Computed Mutations in a Minibinder for an Imm33 Domain-Containing Protein

The target is an immunity protein Imm33 domain-containing protein from uncultured Capnocytophaga sp.; the sequence used may be one domain of it.

Target sequence: MTNSICEAFHSAYVPIEENAPVICIGSLSEAPIYGSKITDWDENGEEFSIWYLTFGEEVAEETPEEVLTVTELLQQRPILSDFLHLEADFCFIIEADGSYDVFKDS

Starting binder, a minibinder of 84 residues: PPSFEEVKQSPRFRRLLQRVRRRMGLSPSAPLGYPTLMAIYEVMQRTDDDDAVVEEVIRQHRRRIRGRRERLRRRRGDGHHRRR

Modelled complex:
Amino acid sequence: MTNSICEAFHSAYVPIEENAPVICIGSLSEAPIYGSKITDWDENGEEFSIWYLTFGEEVAEETPEEVLTVTELLQQRPILSDFLHLEADFCFIIEADGSYDVFKDS
Amino acid sequence: PPSFEEVKQSPRFRRLLQRVRRRMGLSPSAPLGYPTLMAIYEVMQRTDDDDAVVEEVIRQHRRRIRGRRERLRRRRGDGHHRRR
């Protein structure tokens, strides 16, 4: 299974569960959208990854994180459906006008 | 001084873990990443005030996420692509 973003930027296509959590910071209506798929390790040493999304340019440091499911998130910002299938360590930036950049963090 | 492996089994560490999960909006069984786990371990060694531990761990977590966002911001404007 593939999509155009994963193909264009040489990412494996990662299926994502409708109830998968996404960590969101800021107001979902804001732009730009900064996304990072962070690789980390739990207390048992098991690897996991999770999306962190920041909405807007000016987000105060103390702004609380909110957890949304993929389904909830895509109802608010459907543009994200093309990006959430990227594999771990990928990042993206989506501008208000729909232009975007995608890269793997190093 | 006790190791991280020993401390992570302790009742105090487990309570702190659950409090941090709640503050992050995560389920009681959700994994926490290694930097957050180590922050709990390190900060709890310095104080018996569990409220202070949770606040400091959350502060460190937020700084890490902000730092990642700042790095993305510095890359902004390099070869953008328009969504079809």
């Amino acid at each position: 299974m593939t999509n155009s973003i994963c193909e264009a930027f040489h990412s494996a296509y990662v299926p994502i569960e409708e109830n998968a959590p996404v960590i969101c910071i800021g107001s979902l209506s804001e732009a730009p959208i900064y996304g990072s798929k962070i690789t980390d390790w739990d207390e048992n040493g098991e690897e996991f990854s999770i999306w962190y999304l920041t909405f807007g340019e000016e987000v105060a440091e103390e702004t609380p994180e909110e957890v949304l499911t993929v389904t909830e998130l895509l109802q608010q910002r459907p543009i994200l459906s093309d990006f959430l299938h990227l594999e771990a360590d990928f990042c993206f930036i989506i501008e208000a006008d729909g232009s975007y950049d995608v890269f793997k963090d190093s | 001084p006790p190791s991280f492996e020993e401390v992570k089994q302790s009742p105090r560490f487990r309570r702190l873990l659950q409090r941090v999960r709640r503050r992050m909006g995560l389920s009681p069984s959700a994994p926490l990443g290694y930097p957050t786990l180590m922050a709990i371990y390190e900060v709890m060694q310095r104080t018996d005030d569990d409220d202070a531990v949770v606040e400091e761990v959350i502060r460190q977590h937020r700084r890490r996420i902000r730092g990642r966002r700042e790095r993305l911001r510095r890359r902004r404007g390099d070869g953008h692509h328009r969504r079809r």

Every structure described here is a computed model, and every verdict of stronger or weaker binding comes from a predicted interface, not from a laboratory measurement.

Round 1. The first mutation was R62P, in helix 4 of the binder, made on the starting design. It is expected to reduce affinity, so the starting design stayed the current lead. R62 had lain against the target's E62, in an acidic loop. P62 had no reliably modelled contact there. Proline has no positive charge to offer an acidic loop and fits poorly inside a helix, which probably explains the loss.

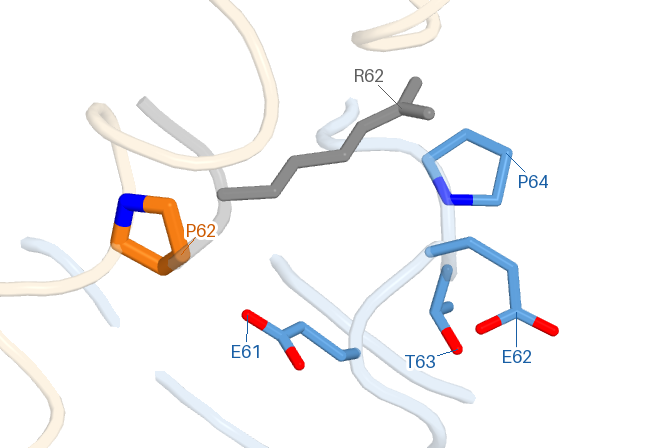
Close-up of R62P near target residues E61, E62, T63 and P64, with the old side chain in gray, the new one in orange and the target's residues in blue. These views use one predicted model apiece and draw its polar contacts as dashes; only those that persist from model to model count as bonds in the text.

Round 2. Next came P31R, in the loop before helix 3. It is expected to leave affinity about unchanged, and the current lead was kept. P31 had rested against the target's D42 and F48; R31 kept both neighbors and added a salt bridge with D42. Elsewhere, however, the binder's R76 lost its salt bridge with the target's E57. One ionic contact gained and another lost may roughly cancel.

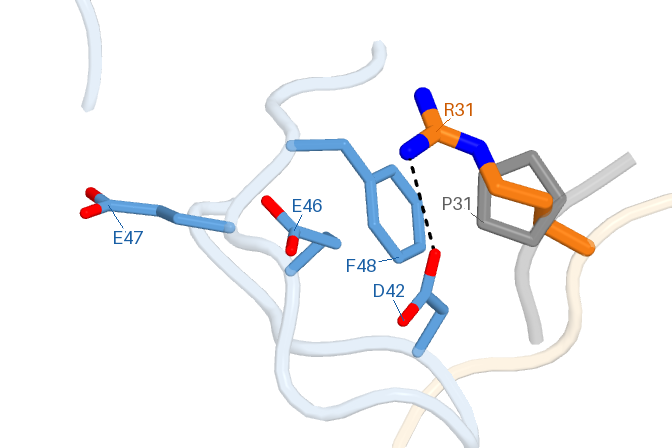
Close-up of P31R near target residues D42, E46, E47 and F48.

Round 3. R69F changed a residue in the middle of helix 4. The mutant is expected to be a far stronger binder, and it became the current lead. R69 had touched the target's Y34 and T54. F69 lay against those two and also G35, S36, Y52 and L53, a surface formed by target strands. A flat, nonpolar ring probably suits this patch better than a charged chain, enough to outweigh the loss of the salt bridge between the binder's R73 and the target's E57.

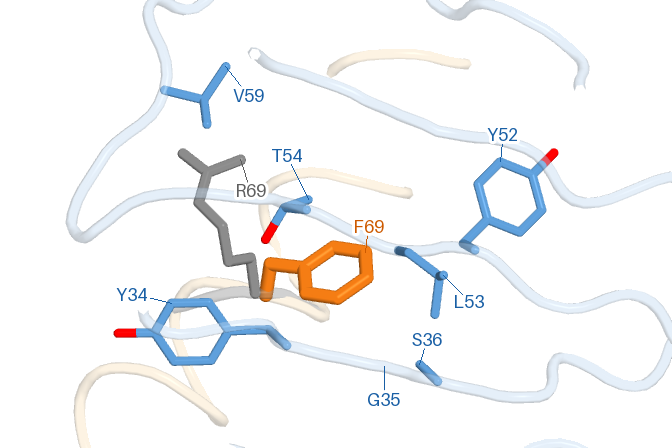
Close-up of R69F near target residues Y34, G35, S36, Y52, L53, T54 and V59.

Round 4. Two helix 4 mutations were made together, R62F and R76K. The pair is predicted to destabilize the complex, so the R69F design remained the current lead. R62 had only grazed the target's loop from E61 to P64, while F62 settled against E65. K76 kept the salt bridges of R76 with the target's E57 and E95 but lost its contact with P32. Replacing a positive charge with a nonpolar ring beside acidic residues may have hurt, but the pair does not show which mutation was responsible.

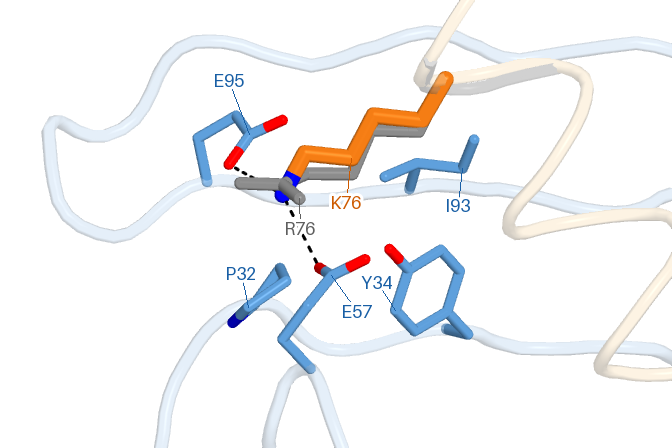
Close-up of R76K near target residues P32, Y34, E57, I93 and E95.

Round 5. L17M, in helix 2, was combined with Y34M, in helix 3. The double mutant is expected to be a stronger binder and became the current lead. L17 had no steady contact with the target, and M17 only brushed E43. At position 34 the hydrogen bonds to the target's D40 and W41 come from the binder's backbone, so they survived the change of side chain. The contacts do not explain the gain, nor do they divide the credit between the two mutations.

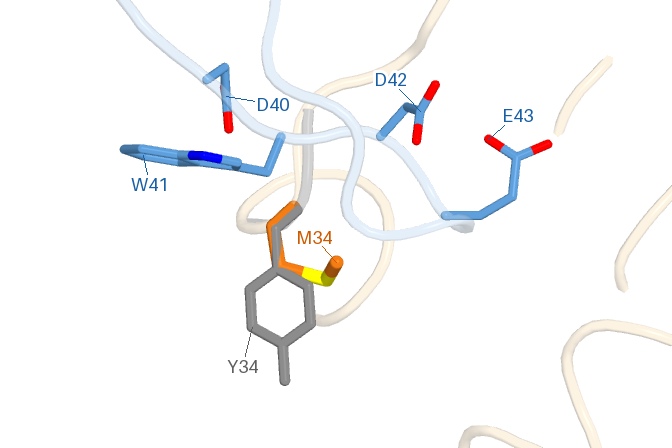
Close-up of Y34M near target residues D40, W41, D42 and E43.

Round 6. R75Y was tried toward the end of helix 4. Affinity is expected to stay about the same, and the current lead did not change. R75 had lain against the target's I93 and F103 and formed a salt bridge with D101. Y75 kept all three neighbors, with a hydrogen bond to D101 in place of the salt bridge. An aromatic ring with a polar group can apparently stand in for arginine here.

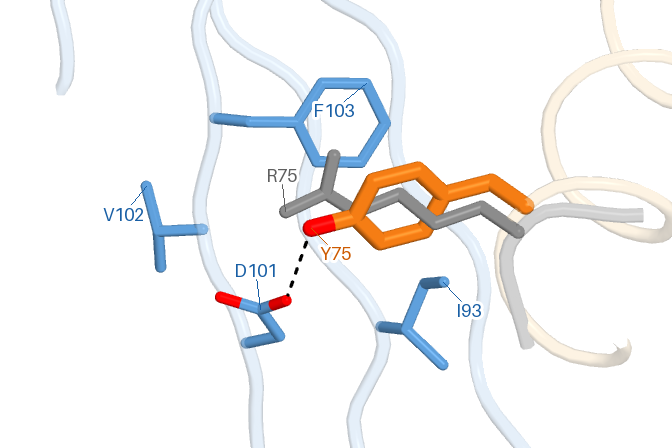
Close-up of R75Y near target residues I93, D101, V102 and F103.

Round 7. R82Q altered the loop that follows helix 4. It is predicted to make little difference to the complex, and the current lead was retained. R82 had formed a salt bridge with the target's E95; Q82 stayed beside E95 and made a hydrogen bond instead. The full charge seems to add little at this position, perhaps because the binder's R76 also pairs with E95.

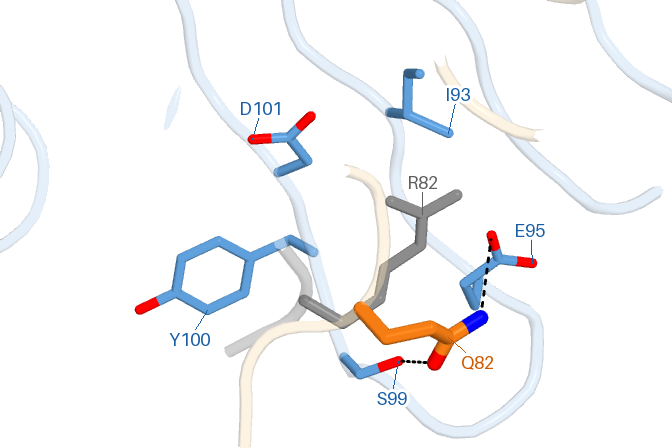
Close-up of R82Q near target residues I93, E95, S99, Y100 and D101.

Round 8. M34Y, which restored the starting tyrosine in helix 3, was paired with R62W in helix 4. Together they are expected to reduce affinity, so the current lead stood. Y34 kept the same backbone hydrogen bonds to the target's D40 and W41. W62 moved from grazing the acidic loop to lying against I25 and E65. Those added contacts did not bring a predicted benefit; the lost positive charge may be part of the reason, though the two mutations cannot be separated.

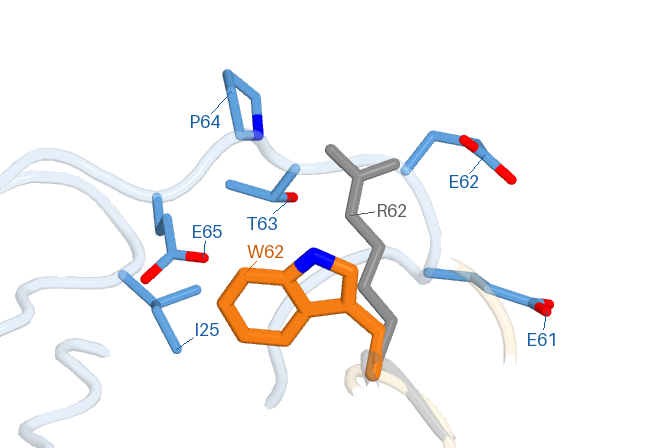
Close-up of R62W near target residues I25, E61, E62, T63, P64 and E65.

Round 9. F69Y added a hydroxyl group to the ring at position 69. The mutant is expected to bind about as well as the current lead, which was kept. Y69 stayed against the target's Y34 and T54, reached V59, and made side-chain hydrogen bonds to the backbone of G56, E57 and V59. In exchange it gave up G35, S36, Y52 and L53, and the binder's R68 lost its bonds to S36 and D105. New polar contacts probably offset the lost ones.

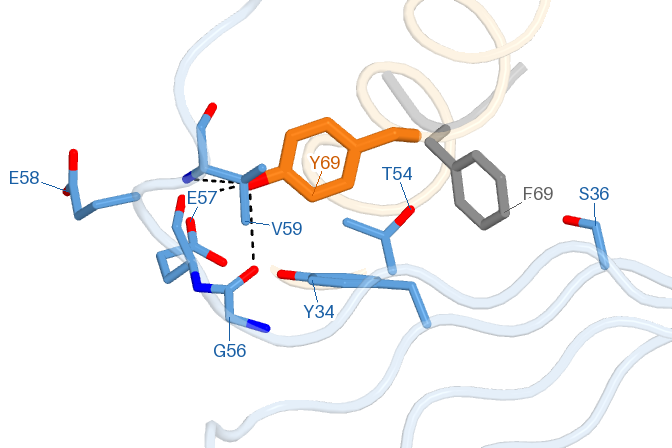
Close-up of F69Y near target residues Y34, S36, T54, G56, E57, E58 and V59.

Round 10. R62K replaced one positive side chain with another. It is predicted to leave the complex about as stable as before, and the current lead carried on. R62 had only grazed the target's E61, E62, T63 and P64; K62 did much the same, without reaching E61. Keeping the charge probably kept most of what this position offers.

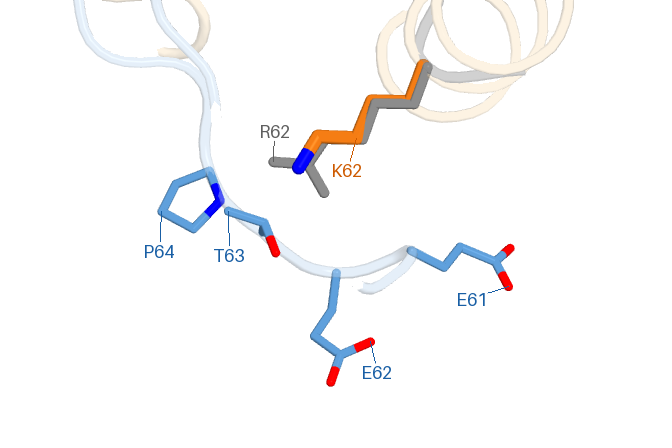
Close-up of R62K near target residues E61, E62, T63 and P64.

Round 11. H61Y was made one turn or so before the middle of helix 4. No clear change in affinity is expected, and the current lead was unchanged. H61 had lain against the target's Y52 and E65, with a hydrogen bond to E65. Y61 kept both neighbors but bonded to Y52 instead. Both side chains are ringed and polar, which may be why the swap is tolerated.

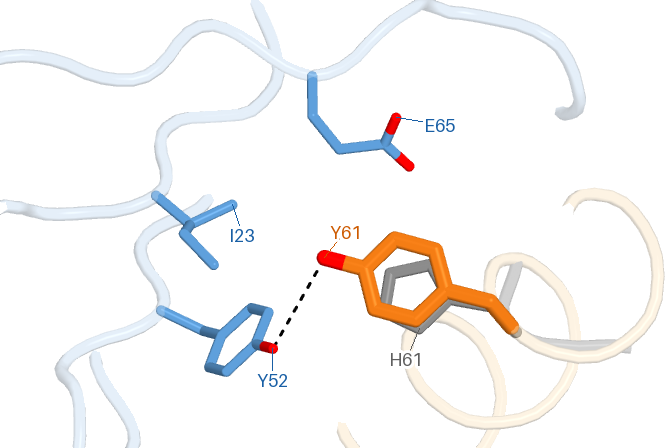
Close-up of H61Y near target residues I23, Y52 and E65.

Round 12. R82A cut the loop residue at position 82 down to a methyl group. The mutant is expected to bind about equally well, and the current lead was kept. R82's salt bridge with the target's E95 disappeared, leaving A82 with slight contact to S99 and Y100. As with glutamine, the prediction suggests that this outlying charge is dispensable.

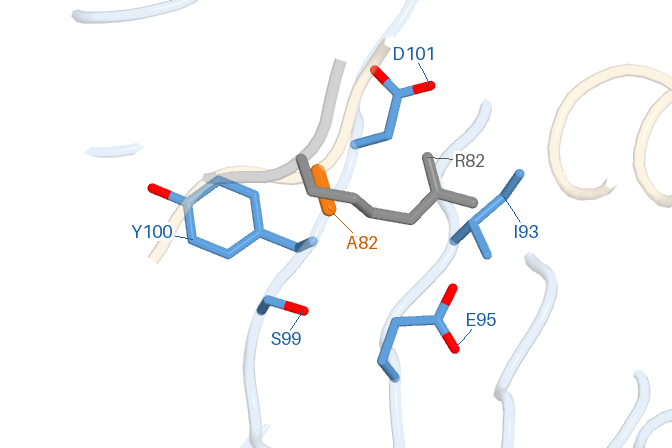
Close-up of R82A near target residues I93, E95, S99, Y100 and D101.

Round 13. L72W and R76T were made together in helix 4. The pair is predicted to destabilize the complex strongly, and the current lead stayed in place. W72 kept L72's target neighbors Y34, C91 and F103 and added F92. T76, however, lost both salt bridges, with E57 and E95, and touched only F103. A short, uncharged side chain cannot replace arginine between two acids, which may account for much of the drop, though the bulk of W72 could also contribute.

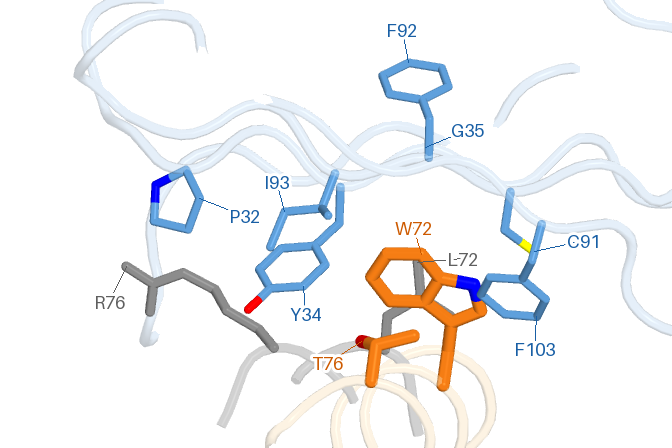
Close-up of L72W and R76T near target residues P32, Y34, G35, C91, F92, I93 and F103.

Round 14. L32F enlarged a side chain in the loop before helix 3. The mutant is expected to be a far weaker binder, so the current lead was retained. Both L32 and F32 only skimmed the target's W41, D42, E43 and F48. The binder's L37 lost its contact with D42, but such small differences do not explain so large a predicted loss. The extra bulk may disturb the loop itself.

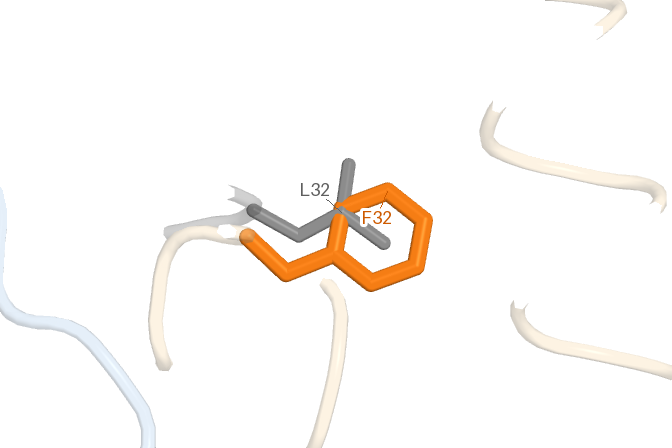
Close-up of L32F, with no target residue close enough to be drawn.

Round 15. R73L removed a positive charge from helix 4. It is expected to reduce affinity, and the current lead was kept. R73 had lain against the target's Y34 and E58; L73 kept Y34 but lost E58. A nonpolar side chain has little to offer a glutamate, a likely reason for the weaker prediction.

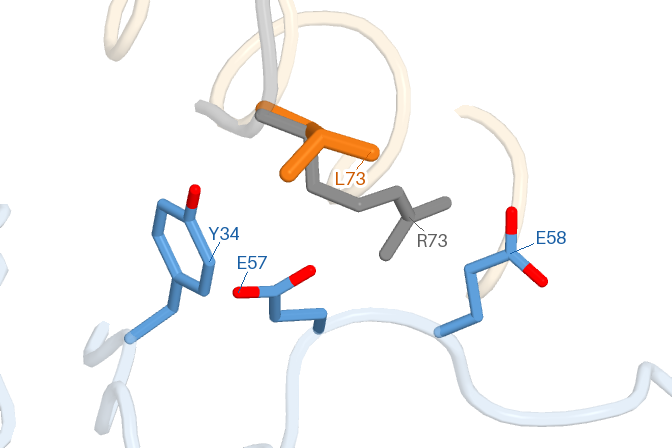
Close-up of R73L near target residues Y34, E57 and E58.

Round 16. R14Y, in helix 2, was joined by G33S, in the loop before helix 3. The double mutant is expected to be a weaker binder, and the current lead held. R14's salt bridge with the target's E43 vanished, and Y14 found no steady contact. S33 moved against D40, while the neighboring M34 lost its backbone hydrogen bond to that residue. Either loss could matter, and the pair does not separate them.

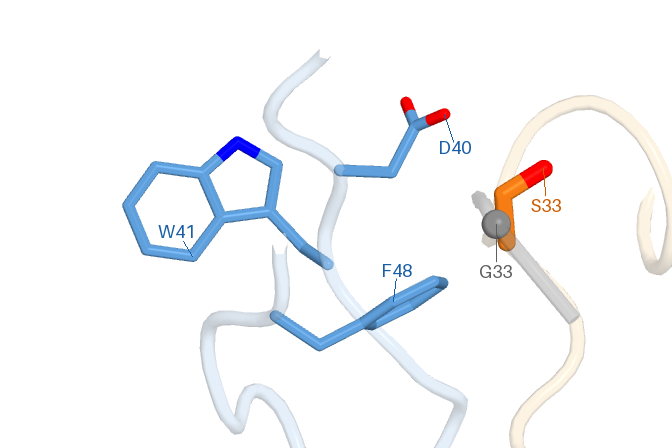
Close-up of G33S near target residues D40, W41 and F48.

Round 17. G33L was combined with I65Y, in helix 4. Together they are expected to reduce affinity greatly, and the current lead was not replaced. L33 lay against the target's D40, F48 and Y52, and Y65 touched I25 and E65 as well as Y52. Contacts were mostly gained, so they do not explain the result; the added bulk may fit poorly, at one position or both.

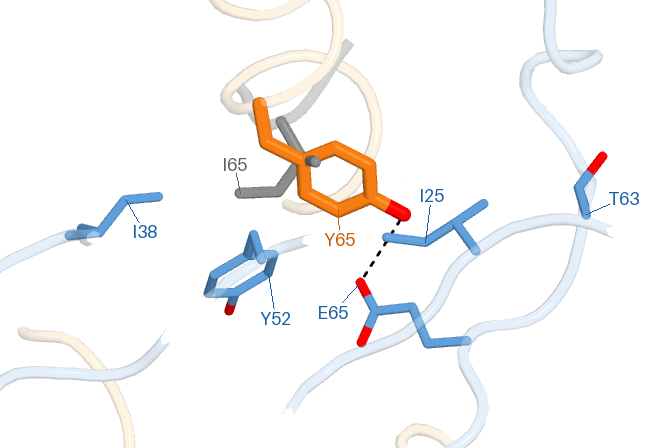
Close-up of I65Y near target residues I25, I38, Y52, T63 and E65.

The overall best is therefore the design from round 5, carrying L17M, Y34M and R69F. It is expected to be a far stronger binder than the starting design.

Final binder: PPSFEEVKQSPRFRRLMQRVRRRMGLSPSAPLGMPTLMAIYEVMQRTDDDDAVVEEVIRQHRRRIRGRFERLRRRRGDGHHRRR

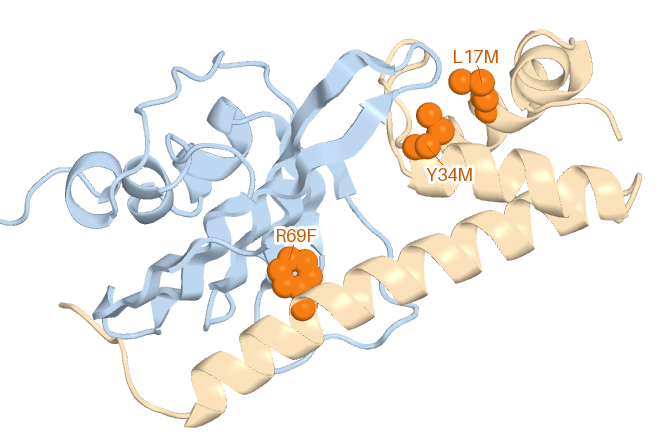
The whole final complex, with the target in pale blue, the binder in pale orange and the side chains that differ from the start shown as orange spheres.

What this target wants from a binder, as far as the predictions go, is a helix that combines a nonpolar center with positive charges around it. Position 69 is the clearest case: an aromatic ring is favored against the target's Y34, Y52 and T54 region, and phenylalanine and tyrosine are predicted to serve about equally. Nearby, L72 and I65 supply nonpolar contact; larger rings there came only in pairs that fared much worse, so caution is reasonable but not proven.

Around that center, the predictions favor arginine at 73, facing E58, and a long positive side chain at 76, between E57 and E95, although position 76 was only tested alongside other mutations. Position 62 tolerates lysine but not proline, and its aromatic replacements appeared only in weaker pairs. Not every charge counts: position 82 accepts glutamine or alanine, and position 75 accepts tyrosine.

The loop before helix 3 calls for restraint. Leucine is strongly favored over phenylalanine at 32, and glycine at 33 looks worth keeping, though its replacements were never tested alone. Methionine at 34 accompanied the gain in round 5, but its own share is unknown. The broad lesson is that extra contacts alone do not predict a better binder: side chains should match the target's chemistry without crowding the binder's own loop.